The target is Group-specific protein from Bacillus, or possibly one domain of it.

Target sequence: MEHLEKVNRPQNLDEFIQQRCIVAIDKKIEAQLFYKACMKAFGLTKVSFIGTRTFYKNLKNMGLVLKKSNNNKIYIFGLTLK

Starting nanobody binder, numbered sequentially along the chain: QVQLVESGGGLVQAGGSLRLSCAASGFTSDSSGSYWYRQAPGKEREWVAAIWGSGSAARYADSVKGRFTISRDNAKNTVYLQMNSLKPEDTAVYYCNVTSFRDLDSMDSYWGQGTQVTVSA

Co-folded model of the target and the binder:
């Protein structure tokens, strides 16, 4: 079971979204929270060293909508974490 | 005002294929997502597939992954759902949705009237 869980760990953003996210029109999630969850799921806290700027650019390139809130937090629209 | 026109539904035997179309008019924002949902009698509406942006990122519900393909023809402003290997469980009214996020707390969400898909055993 443990080695199976490690084999099923998402290896990229596409897999993370497929495995760990709920896609829904009325959902949104703070981008910083999403970034942290994704990095934790990859198991790469220091080795991957992808900053939030590059990560958000990758999300936008996928076509996800990111917008700033009144408090300058950035939100991703159309999905959230399971 | 945005109009969505769905087509392509019908009656098909299990194992068959159908291609649904959702033609949109009056809506061209890059900030939009396109979605397919379905609702079977007596069940809650459930998400089927989504395509974001200009068509580079597609996502599927687990129940249809590998059998259904969402795609977008940007020139025709039309979203497609190719449904292969259909099962009786896929019987439902299929709804197209286009959603644009205008700002933090506002979104414009448009639904089609639905197209019936019936898969016979």
């Amino acid at each position: 079971m443990e080695h199976l869980e490690k084999v099923n760990r998402p290896q990229n953003l596409d897999e993370f979204i497929q495995q760990r996210c709920i896609v829904a029109i009325d959902k949104k999630i703070e981008a910083q929270l999403f970034y942290k969850a994704c990095m934790k799921a990859f198991g790469l806290t220091k080795v991957s060293f992808i900053g939030t700027r590059t990560f958000y650019k990758n999300l936008k390139n996928m076509g996800l909508v990111l917008k700033k809130s009144n408090n300058n937090k950035i939100y991703i629209f159309g999905l959230t974490l399971k | 005002q945005v109009q969505l026109v769905e087509s392509g539904g019908g009656l098909v035997q299990a194992g068959g294929s159908l291609r649904l179309s959702c033609a949109a008019s009056g809506f061209t924002s890059d900030s939009s997502g396109s979605y397919w949902y379905r609702q079977a009698p007596g069940k809650e509406r459930e998400w089927v597939a989504a395509i974001w942006g200009s068509g580079s990122a597609a996502r599927y519900a687990d129940s249809v992954k590998g059998r259904f393909t969402i795609s977008r023809d940007n020139a025709k402003n039309t979203v497609y759902l190719q449904m292969n290997s259909l099962k009786p469980e896929d019987t439902a009214v299929y709804y197209c949705n286009v959603t644009s996020f205008r700002d933090l707390d506002s979104m414009d969400s448009y639904w089609g009237q639905g197209t019936q898909v019936t898969v016979s055993a």

Every structure and every effect on binding described here is computed, not measured.

Is binding to the target preserved when the binder's Tyr35 goes to Leu and Leu104 to Phe?

Prediction: No, it's reduced. In the starting design, Tyr35 in CDR1 rests against target Ile25, while Leu104 in CDR3 meets target Ser69 and Tyr75 and hydrogen-bonds through its backbone to Lys28. The variant has no reliable docked position, so neither swap can be singled out. The starting design remains the incumbent.

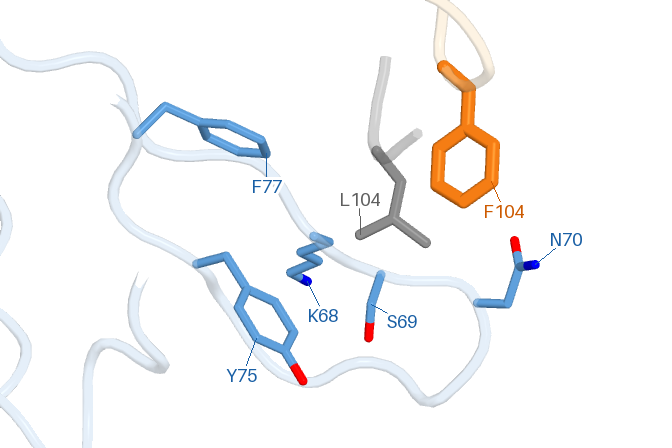
Leu104 to Phe, laid onto the earlier pose near target Ser69, Tyr75 and Phe77, with the old side chain gray, the new one orange and target residues blue. Throughout, dashed lines are the polar contacts of just the one model drawn; the text counts only contacts that most of the models share.

Is Gly33 to Tyr, together with Trp52 to Phe, likely to harm binding?

Prediction: No, it is likely beneficial. Gly33 in CDR1 has no lasting contact. Tyrosine lies against target Leu64, Val65, Phe77 and Gly78 and hydrogen-bonds to the backbone of Val65 and Phe77, plausibly suiting a greasy patch with exposed peptide groups. In CDR2, the smaller Phe52 keeps target Gly63 and Leu64 but gives up Val23 and Leu79. Binder Arg59 now reaches Val23. Both swaps enter the new incumbent.

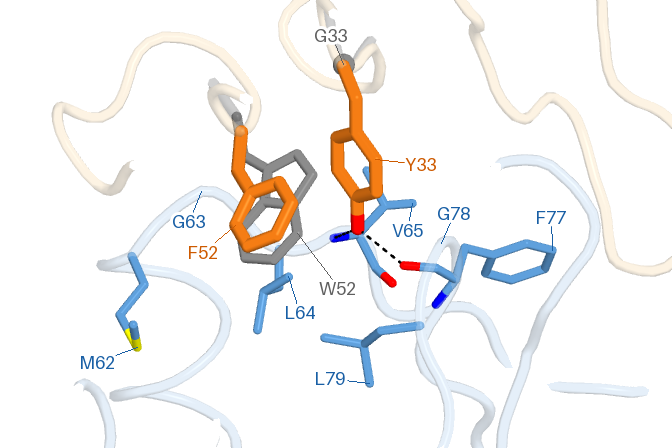
Gly33 to Tyr and Trp52 to Phe, with target Gly63, Leu64, Val65 and Phe77.

Do Tyr33 to Trp and Phe101 to Ile damage binding?

Prediction: They do; binding suffers badly. Tyr33 and CDR3's Phe101 both contact target Val65 and Phe77, so the swaps alter the same patch, removing a hydroxyl at one position and a ring at the other. No dependable pose emerges to show which matters more.

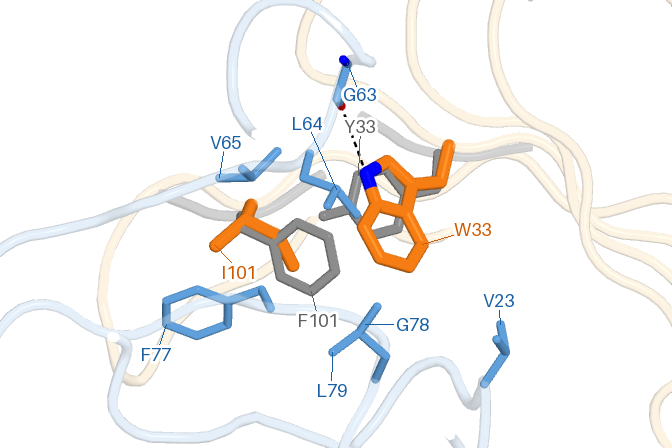
Tyr33 to Trp and Phe101 to Ile, with target Leu64, Val65 and Phe77.

Does the variant with Tyr33 to Ser and Arg102 to Glu bind more tightly than the incumbent?

Prediction: No; binding is weaker. Serine has a hydroxyl but lacks tyrosine's reach, and only grazes target Gly63. Position 102 in CDR3 just brushes target Lys67 with either charge, forming no salt bridge. Binder Leu104 also slips off target Lys28. Losing the tyrosine contacts seems the likelier cause.

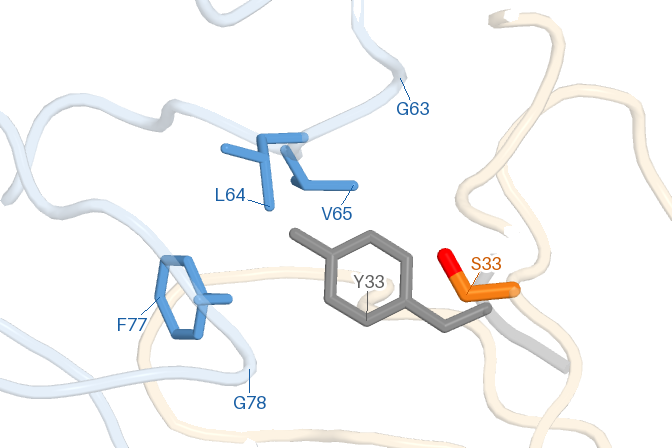
Tyr33 to Ser, with target Gly63, Leu64, Val65 and Phe77.

How do Tyr33 to Lys and Leu104 to Ala affect complex formation?

Prediction: Complex formation is strongly disfavoured. Lysine brings a charge to a position facing mostly nonpolar residues. Alanine offers little of the surface with which Leu104 covers target Lys28, Ser69, Tyr75 and Phe77. Either could hurt, but the modelled placement is too uncertain to tell.

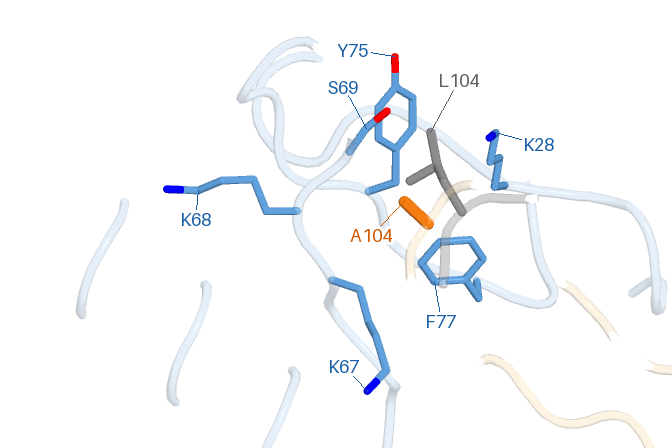
Leu104 to Ala, with target Lys28, Ser69, Tyr75 and Phe77.

With Phe52 to Asp, Ala57 to Met and Phe101 to His, does the binder hold the target more tightly or more loosely?

Prediction: Much more loosely. In the incumbent, Phe52 sits against target Gly63 and Leu64, CDR2's Ala57 against Met62, and Phe101 against Val65 and Phe77. Making both rings' positions more polar may suit these surfaces poorly, though the variant yields no trustworthy structure to check.

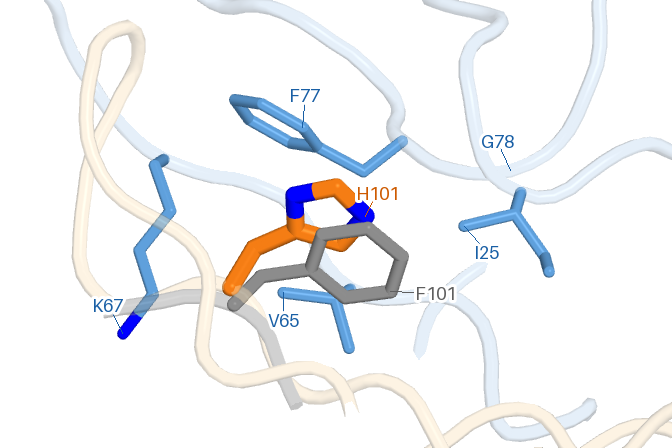
Phe101 to His, with target Ile25, Val65 and Phe77.

Is binding preserved with Tyr33 to Trp, Phe52 to Leu and Gly55 to Val?

Prediction: No, it's greatly reduced. All the new side chains are hydrophobic, but they reshape the surface that meets target Met62 through Val65, where CDR2's Gly55 only skims Met62. The variant finds no convincing pose. Tryptophan at 33 again accompanies a large loss, which casts suspicion on it.

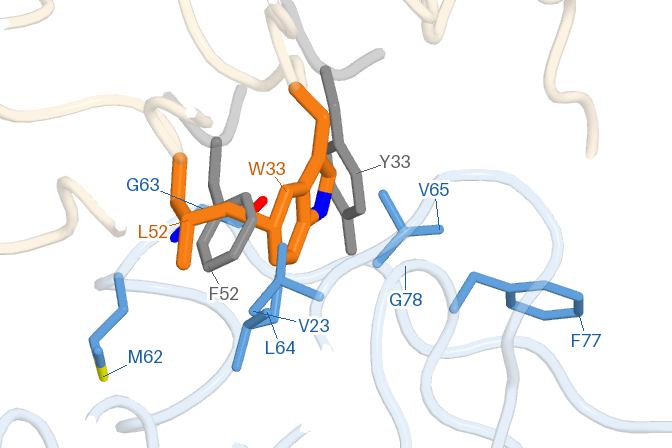
Tyr33 to Trp and Phe52 to Leu, with target Gly63, Leu64, Val65 and Phe77.

Are Tyr33 to Met and Phe52 to Glu likely to be harmful?

Prediction: Yes, likely very harmful. Both rings beside target Leu64 disappear. Methionine cannot supply tyrosine's hydroxyl, and glutamate would put a charge against a nonpolar surface. With the docking unresolved, these reasons remain inferences.

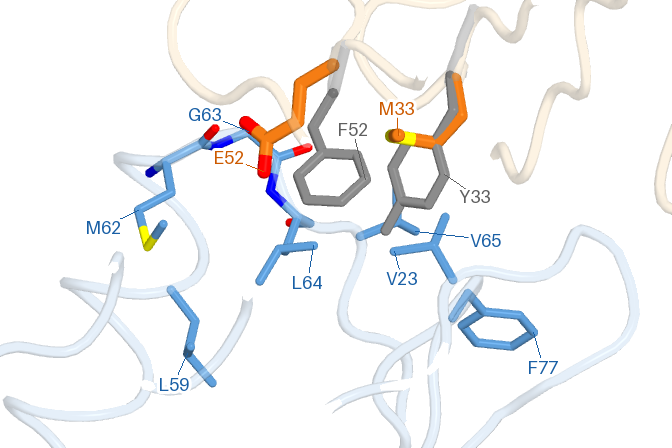
Tyr33 to Met and Phe52 to Glu, laid onto the earlier pose near target Gly63, Leu64 and Phe77.

Do Ser56 to Arg and Phe101 to Tyr damage binding?

Prediction: They don't; binding improves greatly. Ser56 in CDR2 has no stable contact in the incumbent, whereas arginine lies along target Met62 and hydrogen-bonds to the backbone of Asn61. Tyr101 keeps target Phe77, trades Val65 for Ile25 and hydrogen-bonds to Ile25's backbone. Binder Gly53 and Ala57 also form backbone-to-backbone bonds with target Gly63 and Met62, respectively. Satisfying the target's main chain may explain the gain, and both swaps join the incumbent.

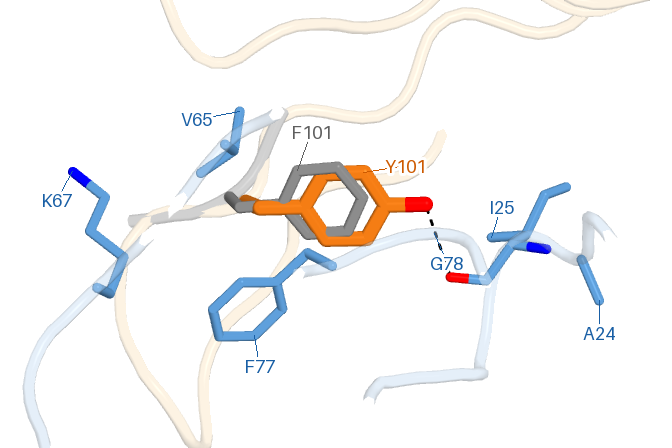
Phe101 to Tyr, with target Ile25, Val65 and Phe77.

Does the variant with Tyr33 to Trp and Tyr35 to Val bind more tightly than the incumbent?

Prediction: No; binding is far weaker. Trp33 contacts target Val23, Leu64, Gly78 and Leu79, but loses the hydrogen bonds to Val65 and Phe77. Val35 scarcely reaches target Ile25, and binder Arg56 and Ala57 loosen their hold on Met62. A bigger ring apparently cannot make up for these losses.

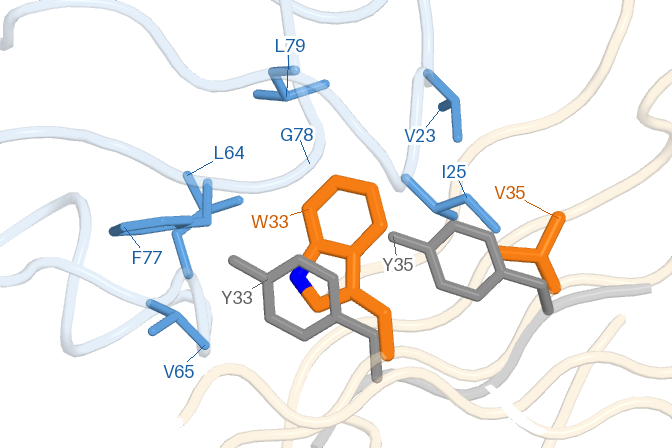
Tyr33 to Trp and Tyr35 to Val, with target Val23, Ile25, Leu64 and Phe77.

How do Arg56 to Lys and Ala57 to Leu affect complex formation?

Prediction: They leave it about the same. Lys56 drops the bond to target Asn61 and hardly meets Met62. Leu57 loses its backbone bond but spreads across target Ile17, Met62 and Leu64. Binder Arg59 exchanges its salt bridge to target Asp14 for a bond to Ile17's backbone, and binder Ser31 bonds to Lys67. Gains may offset losses; the incumbent stays.

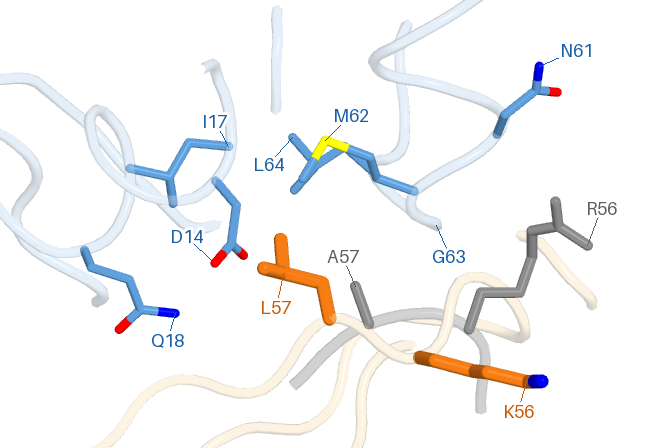
Arg56 to Lys and Ala57 to Leu, with target Ile17, Asn61, Met62 and Leu64.

Do Tyr33 to Asp and Gly53 to Ser make binding tighter or looser?

Prediction: Far looser. Ser53 in CDR2 keeps the backbone pairing with target Gly63 and adds a side-chain bond to it. Asp33, short and charged, makes only glancing contact with target Gly63, Val65 and Phe77, and binder Tyr101 no longer leans on Ile25. The vacated tyrosine site probably outweighs the added bond.

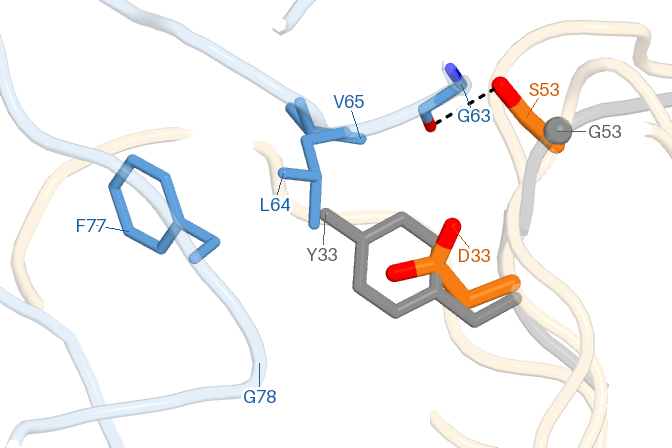
Tyr33 to Asp and Gly53 to Ser, with target Gly63, Val65 and Phe77.

Is binding preserved with Tyr33 to Glu and Gly53 to Pro?

Prediction: No, it's sharply reduced. Glu33 retains only target Val65 from tyrosine's partners. Pro53 also touches Val65, but proline has no backbone NH, and the pairing with target Gly63 disappears. Binder Arg56 leaves Met62 as well. Both swaps remove hydrogen bonds, so both may contribute.

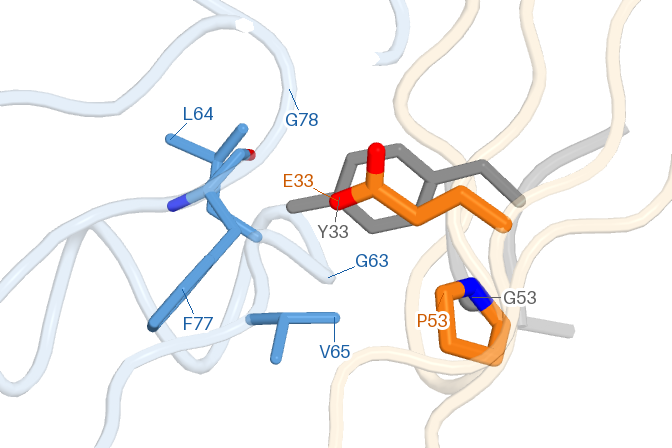
Tyr33 to Glu and Gly53 to Pro, with target Gly63, Val65 and Phe77.

Are Phe52 to Leu and Arg59 to Met likely to be harmful?

Prediction: No, likely neutral. Leu52 still covers target Gly63 and Leu64. Met59 in CDR2 keeps target Ile17 and Val23 without the salt bridge to Asp14, and the backbone pairings of binder Gly53 and Ala57 lapse. Nonpolar contact seems sufficient at 52 and 59. The incumbent is unchanged.

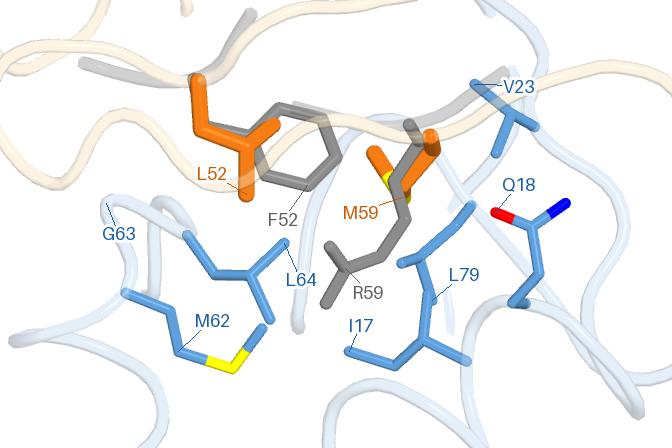
Phe52 to Leu and Arg59 to Met, with target Ile17, Val23, Gly63 and Leu64.

Do Tyr33 to Met, Tyr35 to Val and Arg56 to Val damage binding?

Prediction: They do; binding suffers. Met33 shifts toward target Val23 and Ile25, keeping Gly78 but none of tyrosine's hydrogen bonds. Val56 keeps target Met62 without bonding to Asn61. Val35 barely reaches target Ile25, and binder Tyr37, Met107 and Trp111 all leave that residue, suggesting that the hydrophobic cluster around it comes apart.

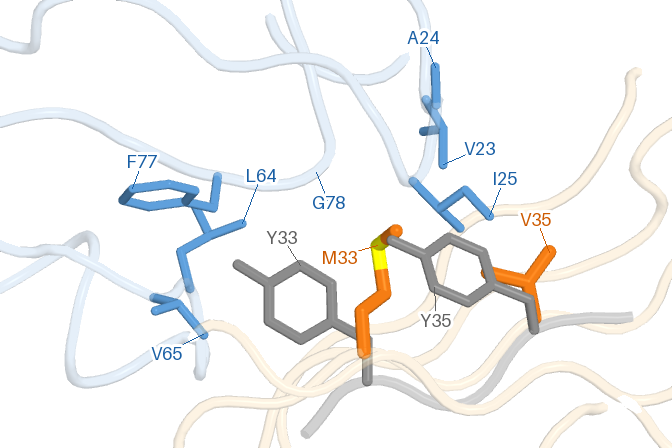
Tyr33 to Met and Tyr35 to Val, with target Val23, Ile25, Phe77 and Gly78.

Does the variant with Gly53 to Thr, Asp103 to Ser and Leu104 to Val bind more tightly than the incumbent?

Prediction: Yes, it binds more tightly. Thr53 retains the backbone pairing with target Gly63, adds a side-chain bond to its backbone and nestles against it. Val104 keeps target Lys28, Ser69 and Tyr75 and picks up Phe77. Position 103 in CDR3 stays peripheral, with serine brushing target Lys67 as well as Phe77. A closer fit at 53 or 104 may be responsible, and all three swaps are carried forward.

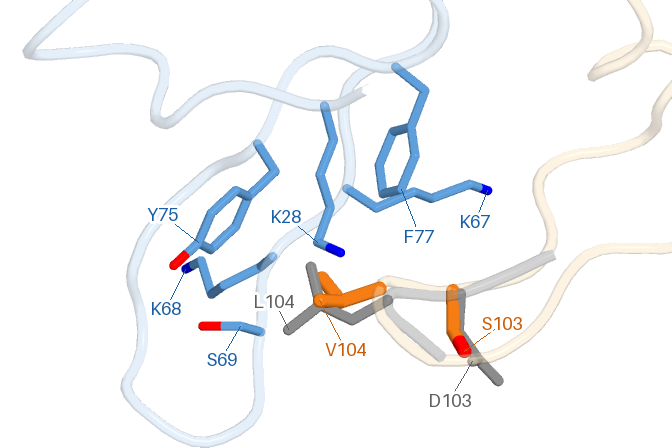
Asp103 to Ser and Leu104 to Val, with target Lys28, Ser69, Tyr75 and Phe77.

How do Ser54 to Thr, Ala57 to Leu and Arg102 to Ile affect complex formation?

Prediction: They leave it essentially unaffected. Unlike serine, Thr54 in CDR2 contacts target Met62 and Gly63 and hydrogen-bonds to Met62's backbone. Leu57 extends from Met62 to Leu64, while Ile102, like arginine, only skims target Lys67. The contacts do not explain why these additions bring no gain, and the swaps are not kept.

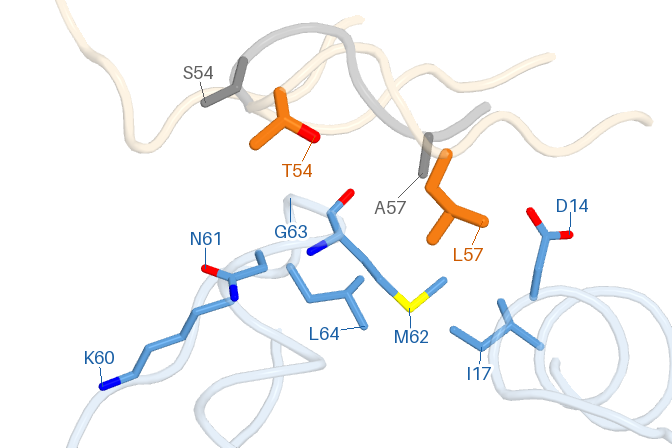
Ser54 to Thr and Ala57 to Leu, with target Met62, Gly63 and Leu64.

Which design is best overall?

Prediction: The incumbent carrying Tyr33, Phe52, Thr53, Arg56, Tyr101, Ser103 and Val104. It is expected to bind far better than the starting design, with a confidently modelled interface.

Its sequence: QVQLVESGGGLVQAGGSLRLSCAASGFTSDSSYSYWYRQAPGKEREWVAAIFTSGRAARYADSVKGRFTISRDNAKNTVYLQMNSLKPEDTAVYYCNVTSYRSVDSMDSYWGQGTQVTVSA

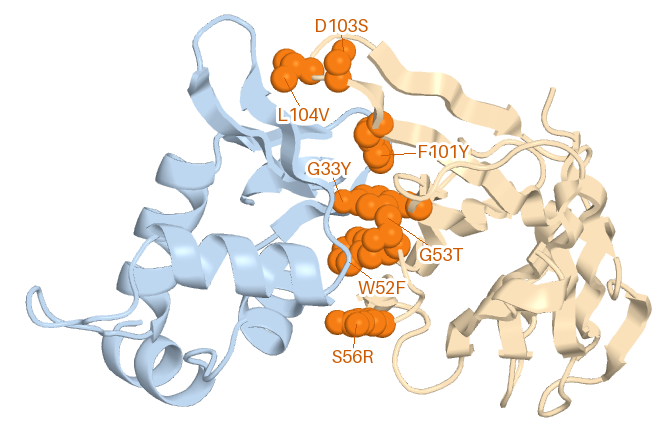
The final complex, with the target pale blue, the binder pale orange and side chains that differ from the start as orange spheres.

What does this target want from a binder?

The predictions favour side chains that cover its nonpolar surface while hydrogen-bonding to its backbone. Binder Tyr33 does this at target Val65 and Phe77, and every variant replacing it fares worse, though always with other swaps present. Tyr101 does likewise at target Ile25, and Thr53 at Gly63. Target Ile25 is also enclosed by binder Tyr35, Tyr37, Asn97, Thr99, Met107 and Trp111, while framework Trp47 covers target Val23, and Tyr60 and Lys65 meet target Gln18.

Binder position 52 appears to suit Phe or Leu, and 104 a branched aliphatic side chain such as Val or Leu. Positions 56, 57, 59 and 102 look more forgiving: Arg56 has no steady contact in the final model, and the salt bridge from Arg59 to target Asp14 seems dispensable.

The predictions advise against replacing Tyr33, shrinking Tyr35, or placing an acid at 52 or proline at 53, although each warning rests on combined swaps.